# Substitutions in a nanobody designed against a globin-sensor protein

The starting design is a nanobody that rests, mainly through CDR2 and CDR3, on a largely helical surface of a globin-sensor domain-containing protein from Xanthobacteraceae. All structures and effects on binding are computed rather than measured, and reflect how a structure prediction model rates the interface.

Target sequence: MATPPDAETVSAPAAPLDFERLVAAVLPLDHYHRELEPLLPDLVRIVQLNDQLNGAFRRIADRAGFAEGGEVERKHLGDDAEAVHTFFEYVYFASPAFLSTVGEWPLGGVRG

Starting nanobody: EVQLVESGGGLVQPGGSLRLSCAASGFTLSEYVAAWFRQAPGKEREFVAESLFEGLIRYGASVVGRFTMSRDDSKNTVYLQMNSLRAEDTAVYYCAAKAYINIFGDYDYWGQGTLVTVSS

This is the structural model for those sequences.
């Protein structure tokens, strides 16, 4: 016969969110994933330094049950999908992969 | 007190090279996006280059292939190597920085500028 846990024992202390694993799990959902994979440490660093991106990735993790072993799927991007894609695209245009294409376009460089 | 101080501007012949430096103080550059902008007389300020971290750099179309931006976070300094200079590169060059919280927004900090004149 078990006593129901009280509020302080209903949930274990939240495990620290592993942004390296989380960003690595979200990245394959974006079409820039191949070009950005070598830059994963830089992506993680930006997410940790930017409150809006940090919040977006935390919400994605929550929707996926990521701290409890859930897998991130495209549906878990939810309302954060555009912000996450904009972020990845922004970094892509600063990446070595993009710079290696300079000279293949008529004008070269970043287009506005 | 946050400061960005550019140096290295001067007079140079077309086809020549010049290297600009921007020393940051009052904040840790490794937590900031850094950029170079330029403004010619009577024209709007023009984006030149932007560095997220060492090795992650965006360039404006008018300078890509000729200018190389770099940063040394351990020295709190950014650089702009300008090669194959043209008369249209004549401008005051400004160093700028923004925190990563504002990565998609406007730059928060600006230097006073350093003049580059490309003339025969």
């Amino acid at each position: 016969m078990a006593t129901p846990p009280d509020a302080e024992t209903v949930s274990a202390p939240a495990a620290p969110l592993d942004f390296e694993r989380l960003v690595a799990a979200v990245l394959p959902l974006d079409h820039y994933h191949r070009e950005l994979e070598p830059l994963l440490p830089d992506l993680v660093r930006i997410v940790q330094l930017n409150d809006q991106l940090n919040g977006a990735f935390r919400r994605i993790a929550d929707r996926a049950g990521f701290a409890e072993g859930g897998e991130v799927e495209r549906k878990h991007l939810g309302d954060d999908a555009e912000a996450v894609h904009t972020f990845f695209e922004y970094v892509y245009f600063a990446s070595p992969a993009f710079l290696s294409t300079v000279g293949e376009w008529p004008l070269g460089g970043v287009r506005g | 007190e946050v400061q960005l101080v550019e140096s290295g501007g001067g007079l140079v012949q077309p086809g020549g090279s010049l290297r600009l430096s921007c020393a940051a103080s009052g904040f840790t550059l490794s937590e900031y996006v850094a950029a170079w902008f330029r403004q010619a007389p009577g024209k709007e300020r023009e984006f030149v280059a932007e560095s997220l971290f060492e090795g992650l750099i965006r360039y404006g179309a008018s300078v890509v292939g000729r200018f190389t931006m770099s940063r040394d976070d351990s020295k709190n300094t950014v650089y702009l190597q300008m090669n194959s200079l043209r008369a249209e590169d004549t401008a005051v060059y400004y160093c700028a920085a923004k925190a990563y919280i504002n990565i998609f927004g406007d730059y928060d900090y600006w230097g006073q500028g350093t003049l580059v004149t490309v003339s025969s």

Numbering is sequential along each chain and follows no antibody scheme. CDR2 spans target D42, R45 and I46 on one helix and Y90 to A94 on another, with hydrogen bonds from binder E50 to target Y90 and between the backbones of binder I57 and target A94. CDR3 meets target I46, L49 to D51, T86, F87 and Y90. Each round modifies the template, the best design so far.

## Round 1: L to W at position 52

L to W at position 52, in CDR2, scores below the template and is discarded. The leucine lies against target Y90, V91 and A94. Tryptophan may be too bulky for that space, but the variant cannot be placed reliably.

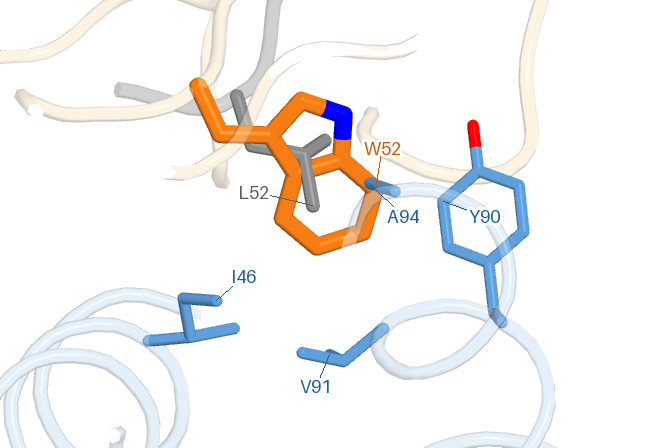
L to W at position 52 near target I46, Y90, V91 and A94, with the old side chain gray, the new orange and target residues blue. Each close-up shows one of several predicted models, with close polar atoms joined by dashes; some don't hold up in repeat predictions, and the text doesn't count them.

## Round 2: Y to I at position 100

Y to I at position 100, in CDR3, is predicted to be neutral, so the template stands. Tyrosine touches target I46 and L49 and forms a backbone hydrogen bond to N50. Isoleucine retains only L49, and binder L52 loses target V91 and A94. The contacts do not explain why these losses are tolerated.

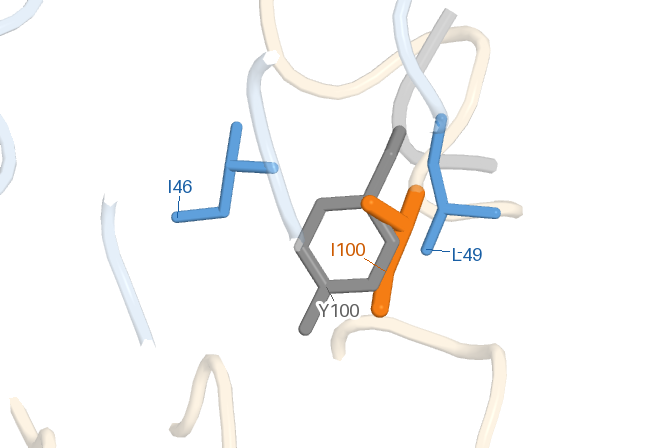
Y to I at position 100, beside target I46 and L49.

## Round 3: R to S at 58, F to L at 104

With R to S at position 58 and F to L at position 104, the nanobody is less likely to bind, by the model. Neither is kept. Binder R58 lies along target Y90, F93 and A94, while binder F104 covers target T86, F87 and Y90. Smaller residues may bury less of this aromatic patch, though the variant's placement is uncertain.

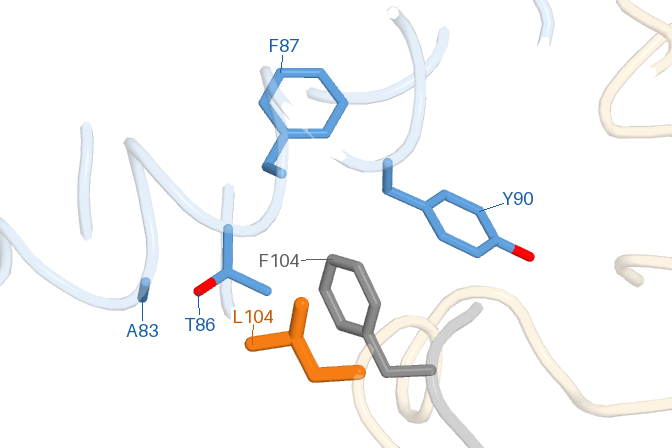
F to L at position 104, near target T86, F87 and Y90.

## Round 4: S to Y at position 30

S to Y at position 30, in CDR1, scores about level with the template and is not adopted. The backbone hydrogen bond to target R45 persists, and the ring adds packing against that residue. However, the nanobody shifts, losing contacts that include the bond from binder I57 to target A94, so gains and losses may cancel.

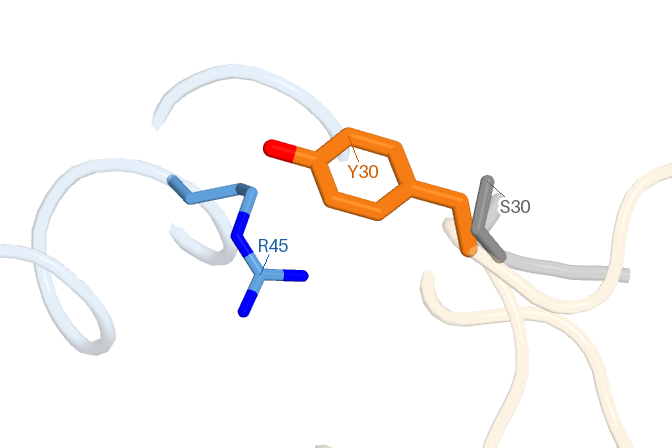
S to Y at position 30, beside target R45.

## Round 5: L to F at position 56

L to F at position 56, in CDR2, is inferior by the score and is dropped. Leucine sits among target L39, D42 and A94. A rigid ring may fit there less readily, but no dependable structure emerges to confirm this.

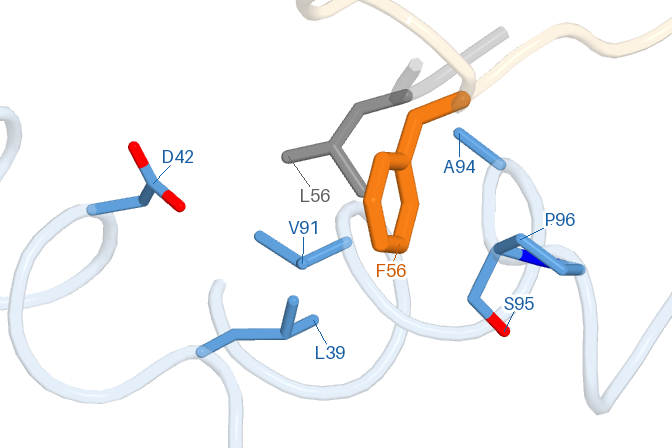
L to F at position 56, among target L39, D42 and A94.

## Round 6: L to R at position 56

L to R at position 56 is predicted to be deleterious, and leucine stays. Arginine could in principle pair with target D42, yet the model finds no convincing arrangement. Together with round 5, this suggests that the space by target L39 and A94 prefers a moderately sized aliphatic residue.

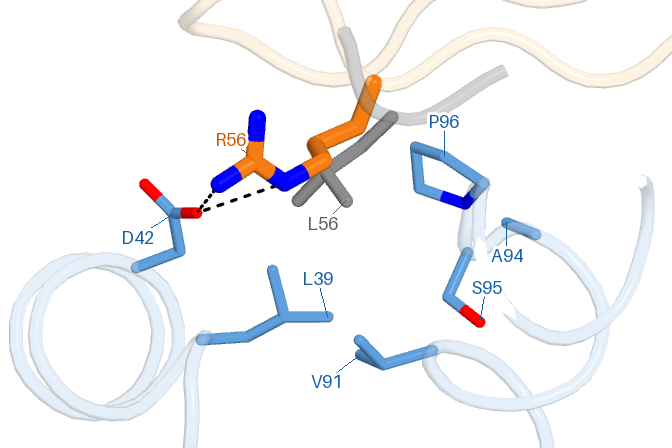
L to R at position 56, among target L39, D42 and A94.

## Round 7: S to N at 30, L to K at 52, L to Y at 56, I to H at 101

Combining S to N at position 30, L to K at 52, L to Y at 56 and I to H at 101 scores below the template, which is retained. The new contacts are uncertain. Burying lysine beside target Y90 and V91 could be costly, as could another ring at binder position 56, but no cause is isolated.

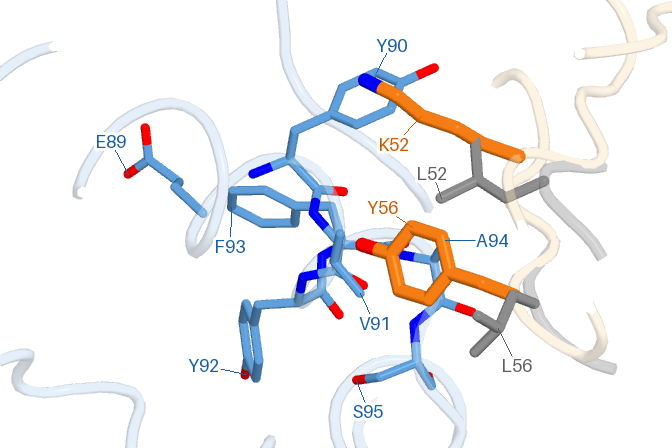
L to Y at position 56 and L to K at position 52, overlaid on the earlier design's pose near target Y90, V91 and A94.

## Round 8: S to Y at 30, F to V at 53, E to P at 54, G to R at 55

S to Y at position 30, F to V at 53, E to P at 54 and G to R at 55 are together predicted to be beneficial, giving a new template. Where glycine only grazes the target, binder R55 forms a salt bridge with target D42 and a hydrogen bond to the P38 backbone. Binder V53 preserves phenylalanine's contacts with target D42, R45 and I46. Binder Y30 leans on target R45 and L49, and the proline brushes R45.

The nanobody shifts, pairing framework D73 with target R45, although binder R71 brings a like charge nearby and binder I57 loses its backbone bond. The new charge pairs plausibly help, but no single substitution can be credited.

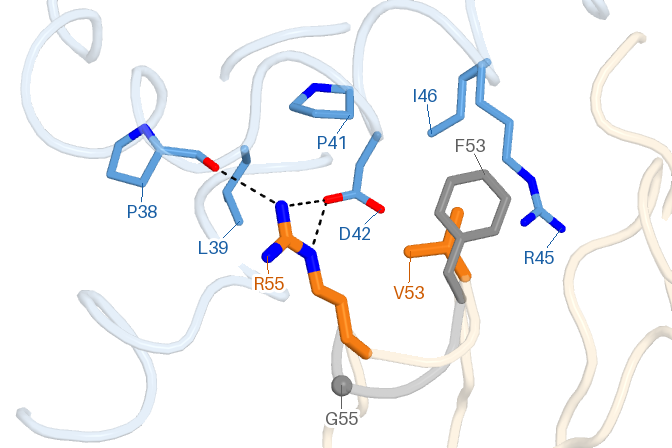
F to V at position 53 and G to R at position 55, near target P38, D42, R45 and I46.

## Round 9: Y to I at position 100

Y to I at position 100 now scores above the template and is carried forward. Unlike in round 2, isoleucine holds all of tyrosine's contacts, with target I46, L49 and N50. Binder L52 also regains target A94, and binder L56 reaches target V91 and S95. The smaller residue apparently suits the shifted pose, illustrating how a substitution's value depends on its background.

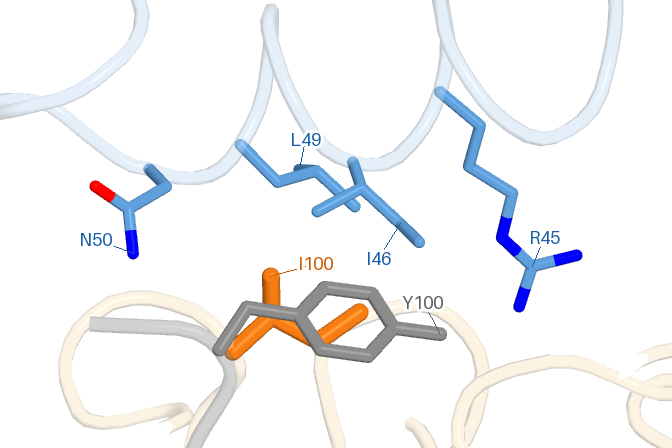
Y to I at position 100, near target I46, L49 and N50.

## Round 10: Y to S at 30, V to F at 53, I to T at 57, I to L at 103

A variant with Y to S at position 30, V to F at 53, I to T at 57 and I to L at 103 is far inferior by the score and is set aside. Serine gives up the ring's packing against target R45 and L49. The other three positions keep their partners, while binder L52 loses target A94. Undoing part of round 8 may disturb the fit, but the contacts hardly account for so large a drop.

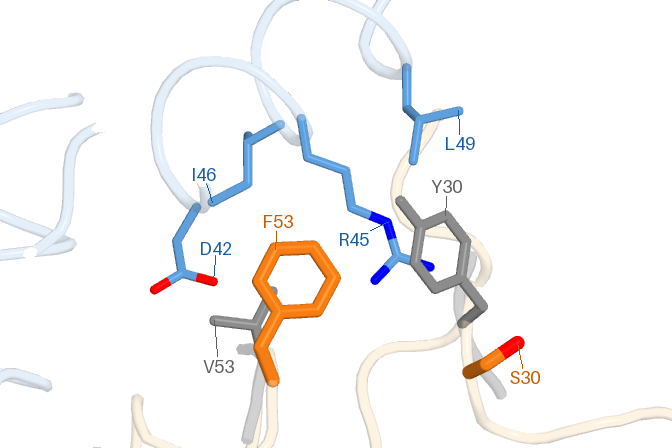
V to F at position 53 and Y to S at position 30, near target D42, R45, I46 and L49.

## Round 11: V to I at position 53

V to I at position 53 makes the design much less likely to bind, by the model, so valine remains. Isoleucine still meets target D42 and R45 but loses I46, and binder L56 loses target S95. Such sensitivity to one added carbon suggests a closely constrained fit against this helix.

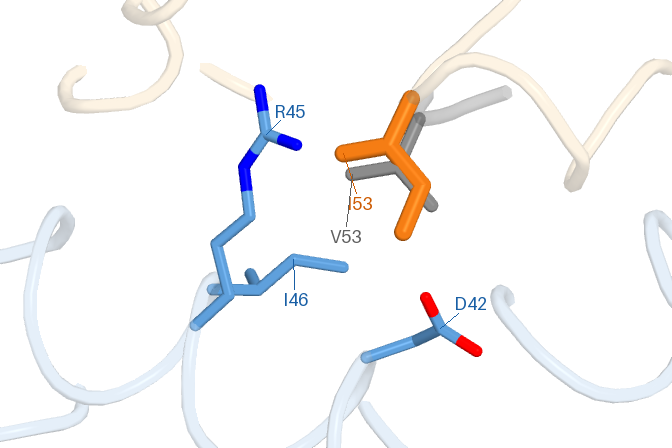
V to I at position 53, beside target D42, R45 and I46.

## Round 12: L to P at position 52

L to P at position 52 is superior by the score and enters the template. Proline keeps target I46 and Y90 while giving up A94, so added contact is not the explanation. Its ring restricts the backbone and may hold CDR2 in a suitable shape.

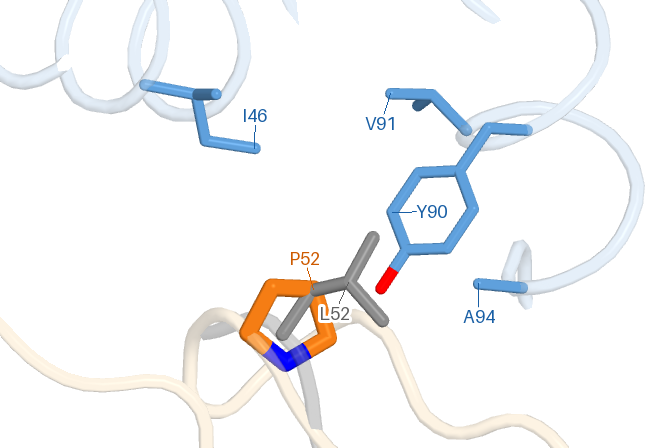
L to P at position 52, near target I46, Y90 and A94.

## Round 13: P to M at 52, V to A at 53, I to L at 101, F to M at 104

P to M at position 52, V to A at 53, I to L at 101 and F to M at 104 are jointly predicted to be strongly deleterious. None is kept. In a shifted pose, binder M52 trades target I46 for V91 and a backbone bond to R45. The alanine loses I46 and only skims D42 and R45. Binder L101 adds packing with target N50, but binder M104 loses target T86. Reduced coverage of I46 is one plausible cause.

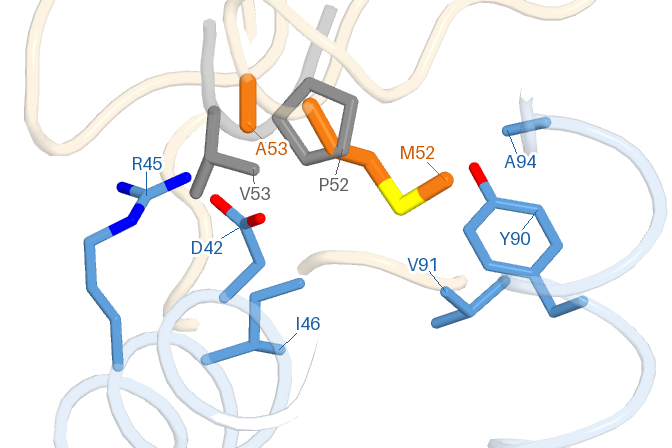
P to M at position 52 and V to A at position 53, near target R45, I46 and Y90.

## Round 14: I to S at 101, I to L at 103

With I to S at position 101 and I to L at position 103, the design is more likely to bind, by the model, and becomes the template. Binder I101 packs against target D51 and bonds through its backbone to N50, whereas serine hydrogen-bonds to the D51 backbone. Leucine, like its predecessor, rests on target Y90. A small polar residue may suit the target's polar loop, although the two effects are not separated.

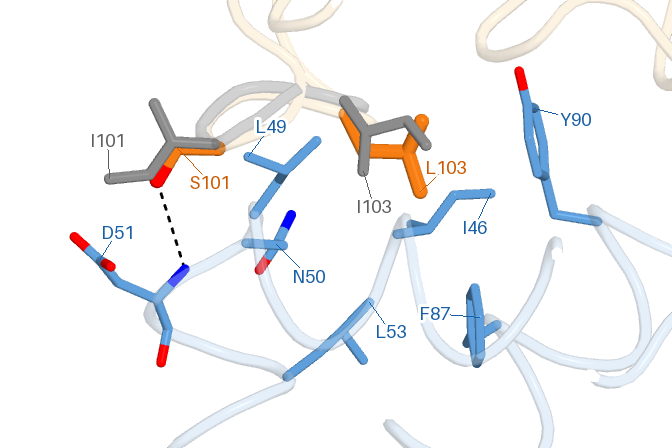
I to S at position 101 and I to L at position 103, near target N50, D51 and Y90.

## Round 15: P to V at 54, S to N at 101, L to A at 103, F to D at 104

P to V at position 54, S to N at 101, L to A at 103 and F to D at 104 together score far below the template and are rejected. Valine makes no consistent contact, and asparagine adds interactions with target D51. Binder positions 103 and 104, however, both leave target Y90, and the latter also leaves T86. Losing this hydrophobic cover probably outweighs the polar gain.

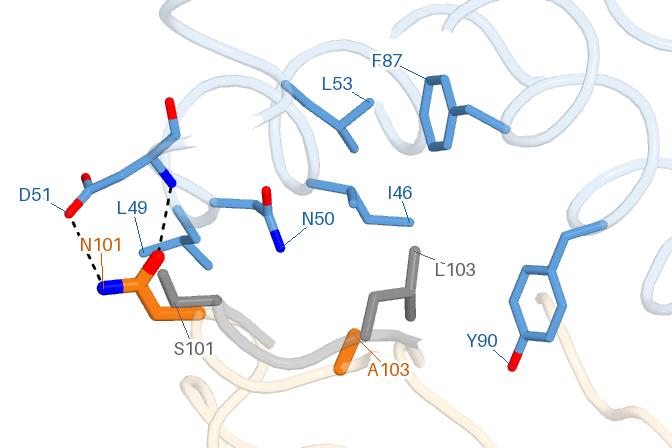
S to N at position 101 and L to A at position 103, near target N50, D51 and Y90.

## Round 16: R to E at 58, F to Y at 104

R to E at position 58 with F to Y at position 104 is comparable by the score, leaving the template unchanged. Glutamate keeps target A94 and adds a salt bridge to R111. Tyrosine keeps target T86 and Y90 and hydrogen-bonds to the F87 backbone, while binder E50 loses its packing against Y90. The new polar bonds may merely repay the cost of displacing water.

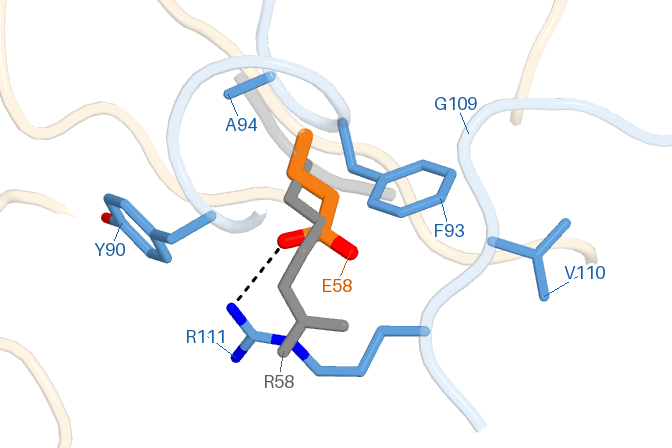
R to E at position 58, near target A94 and R111.

## The final design and what the target favors

The best design comes from round 14. It scores far above the start, has a confidently predicted interface, and carries the new residues Y30, P52, V53, P54, R55, I100, S101 and L103.

Final sequence: EVQLVESGGGLVQPGGSLRLSCAASGFTLYEYVAAWFRQAPGKEREFVAESPVPRLIRYGASVVGRFTMSRDDSKNTVYLQMNSLRAEDTAVYYCAAKAISNLFGDYDYWGQGTLVTVSS

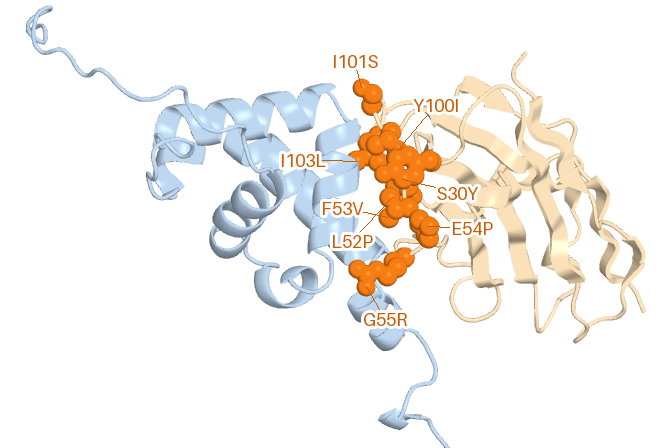
The final complex, with the target pale blue, the binder pale orange and side chains that differ from the start as orange spheres.

The predictions favor compact hydrophobic residues around target I46, supplied by binder P52, V53 and I100, each supported by a single-substitution comparison. They also favor leucine at binder position 56, against target L39 and A94, and substantial nonpolar cover for target Y90 from binder L103 and an aromatic residue at 104.

Around this core, binder R55 and D73 pair with target D42 and R45, and binder Y30 lies over target R45 and L49. Binder E50, I57 and S101 hydrogen-bond to target Y90, A94 and D51, respectively, though these individual contributions are less certain. The predictions argue against tryptophan at binder position 52, enlarging V53, and phenylalanine or arginine at 56. On the evidence of combined substitutions, they also disfavor shrinking V53 or giving up the hydrophobic side chains at 103 and 104.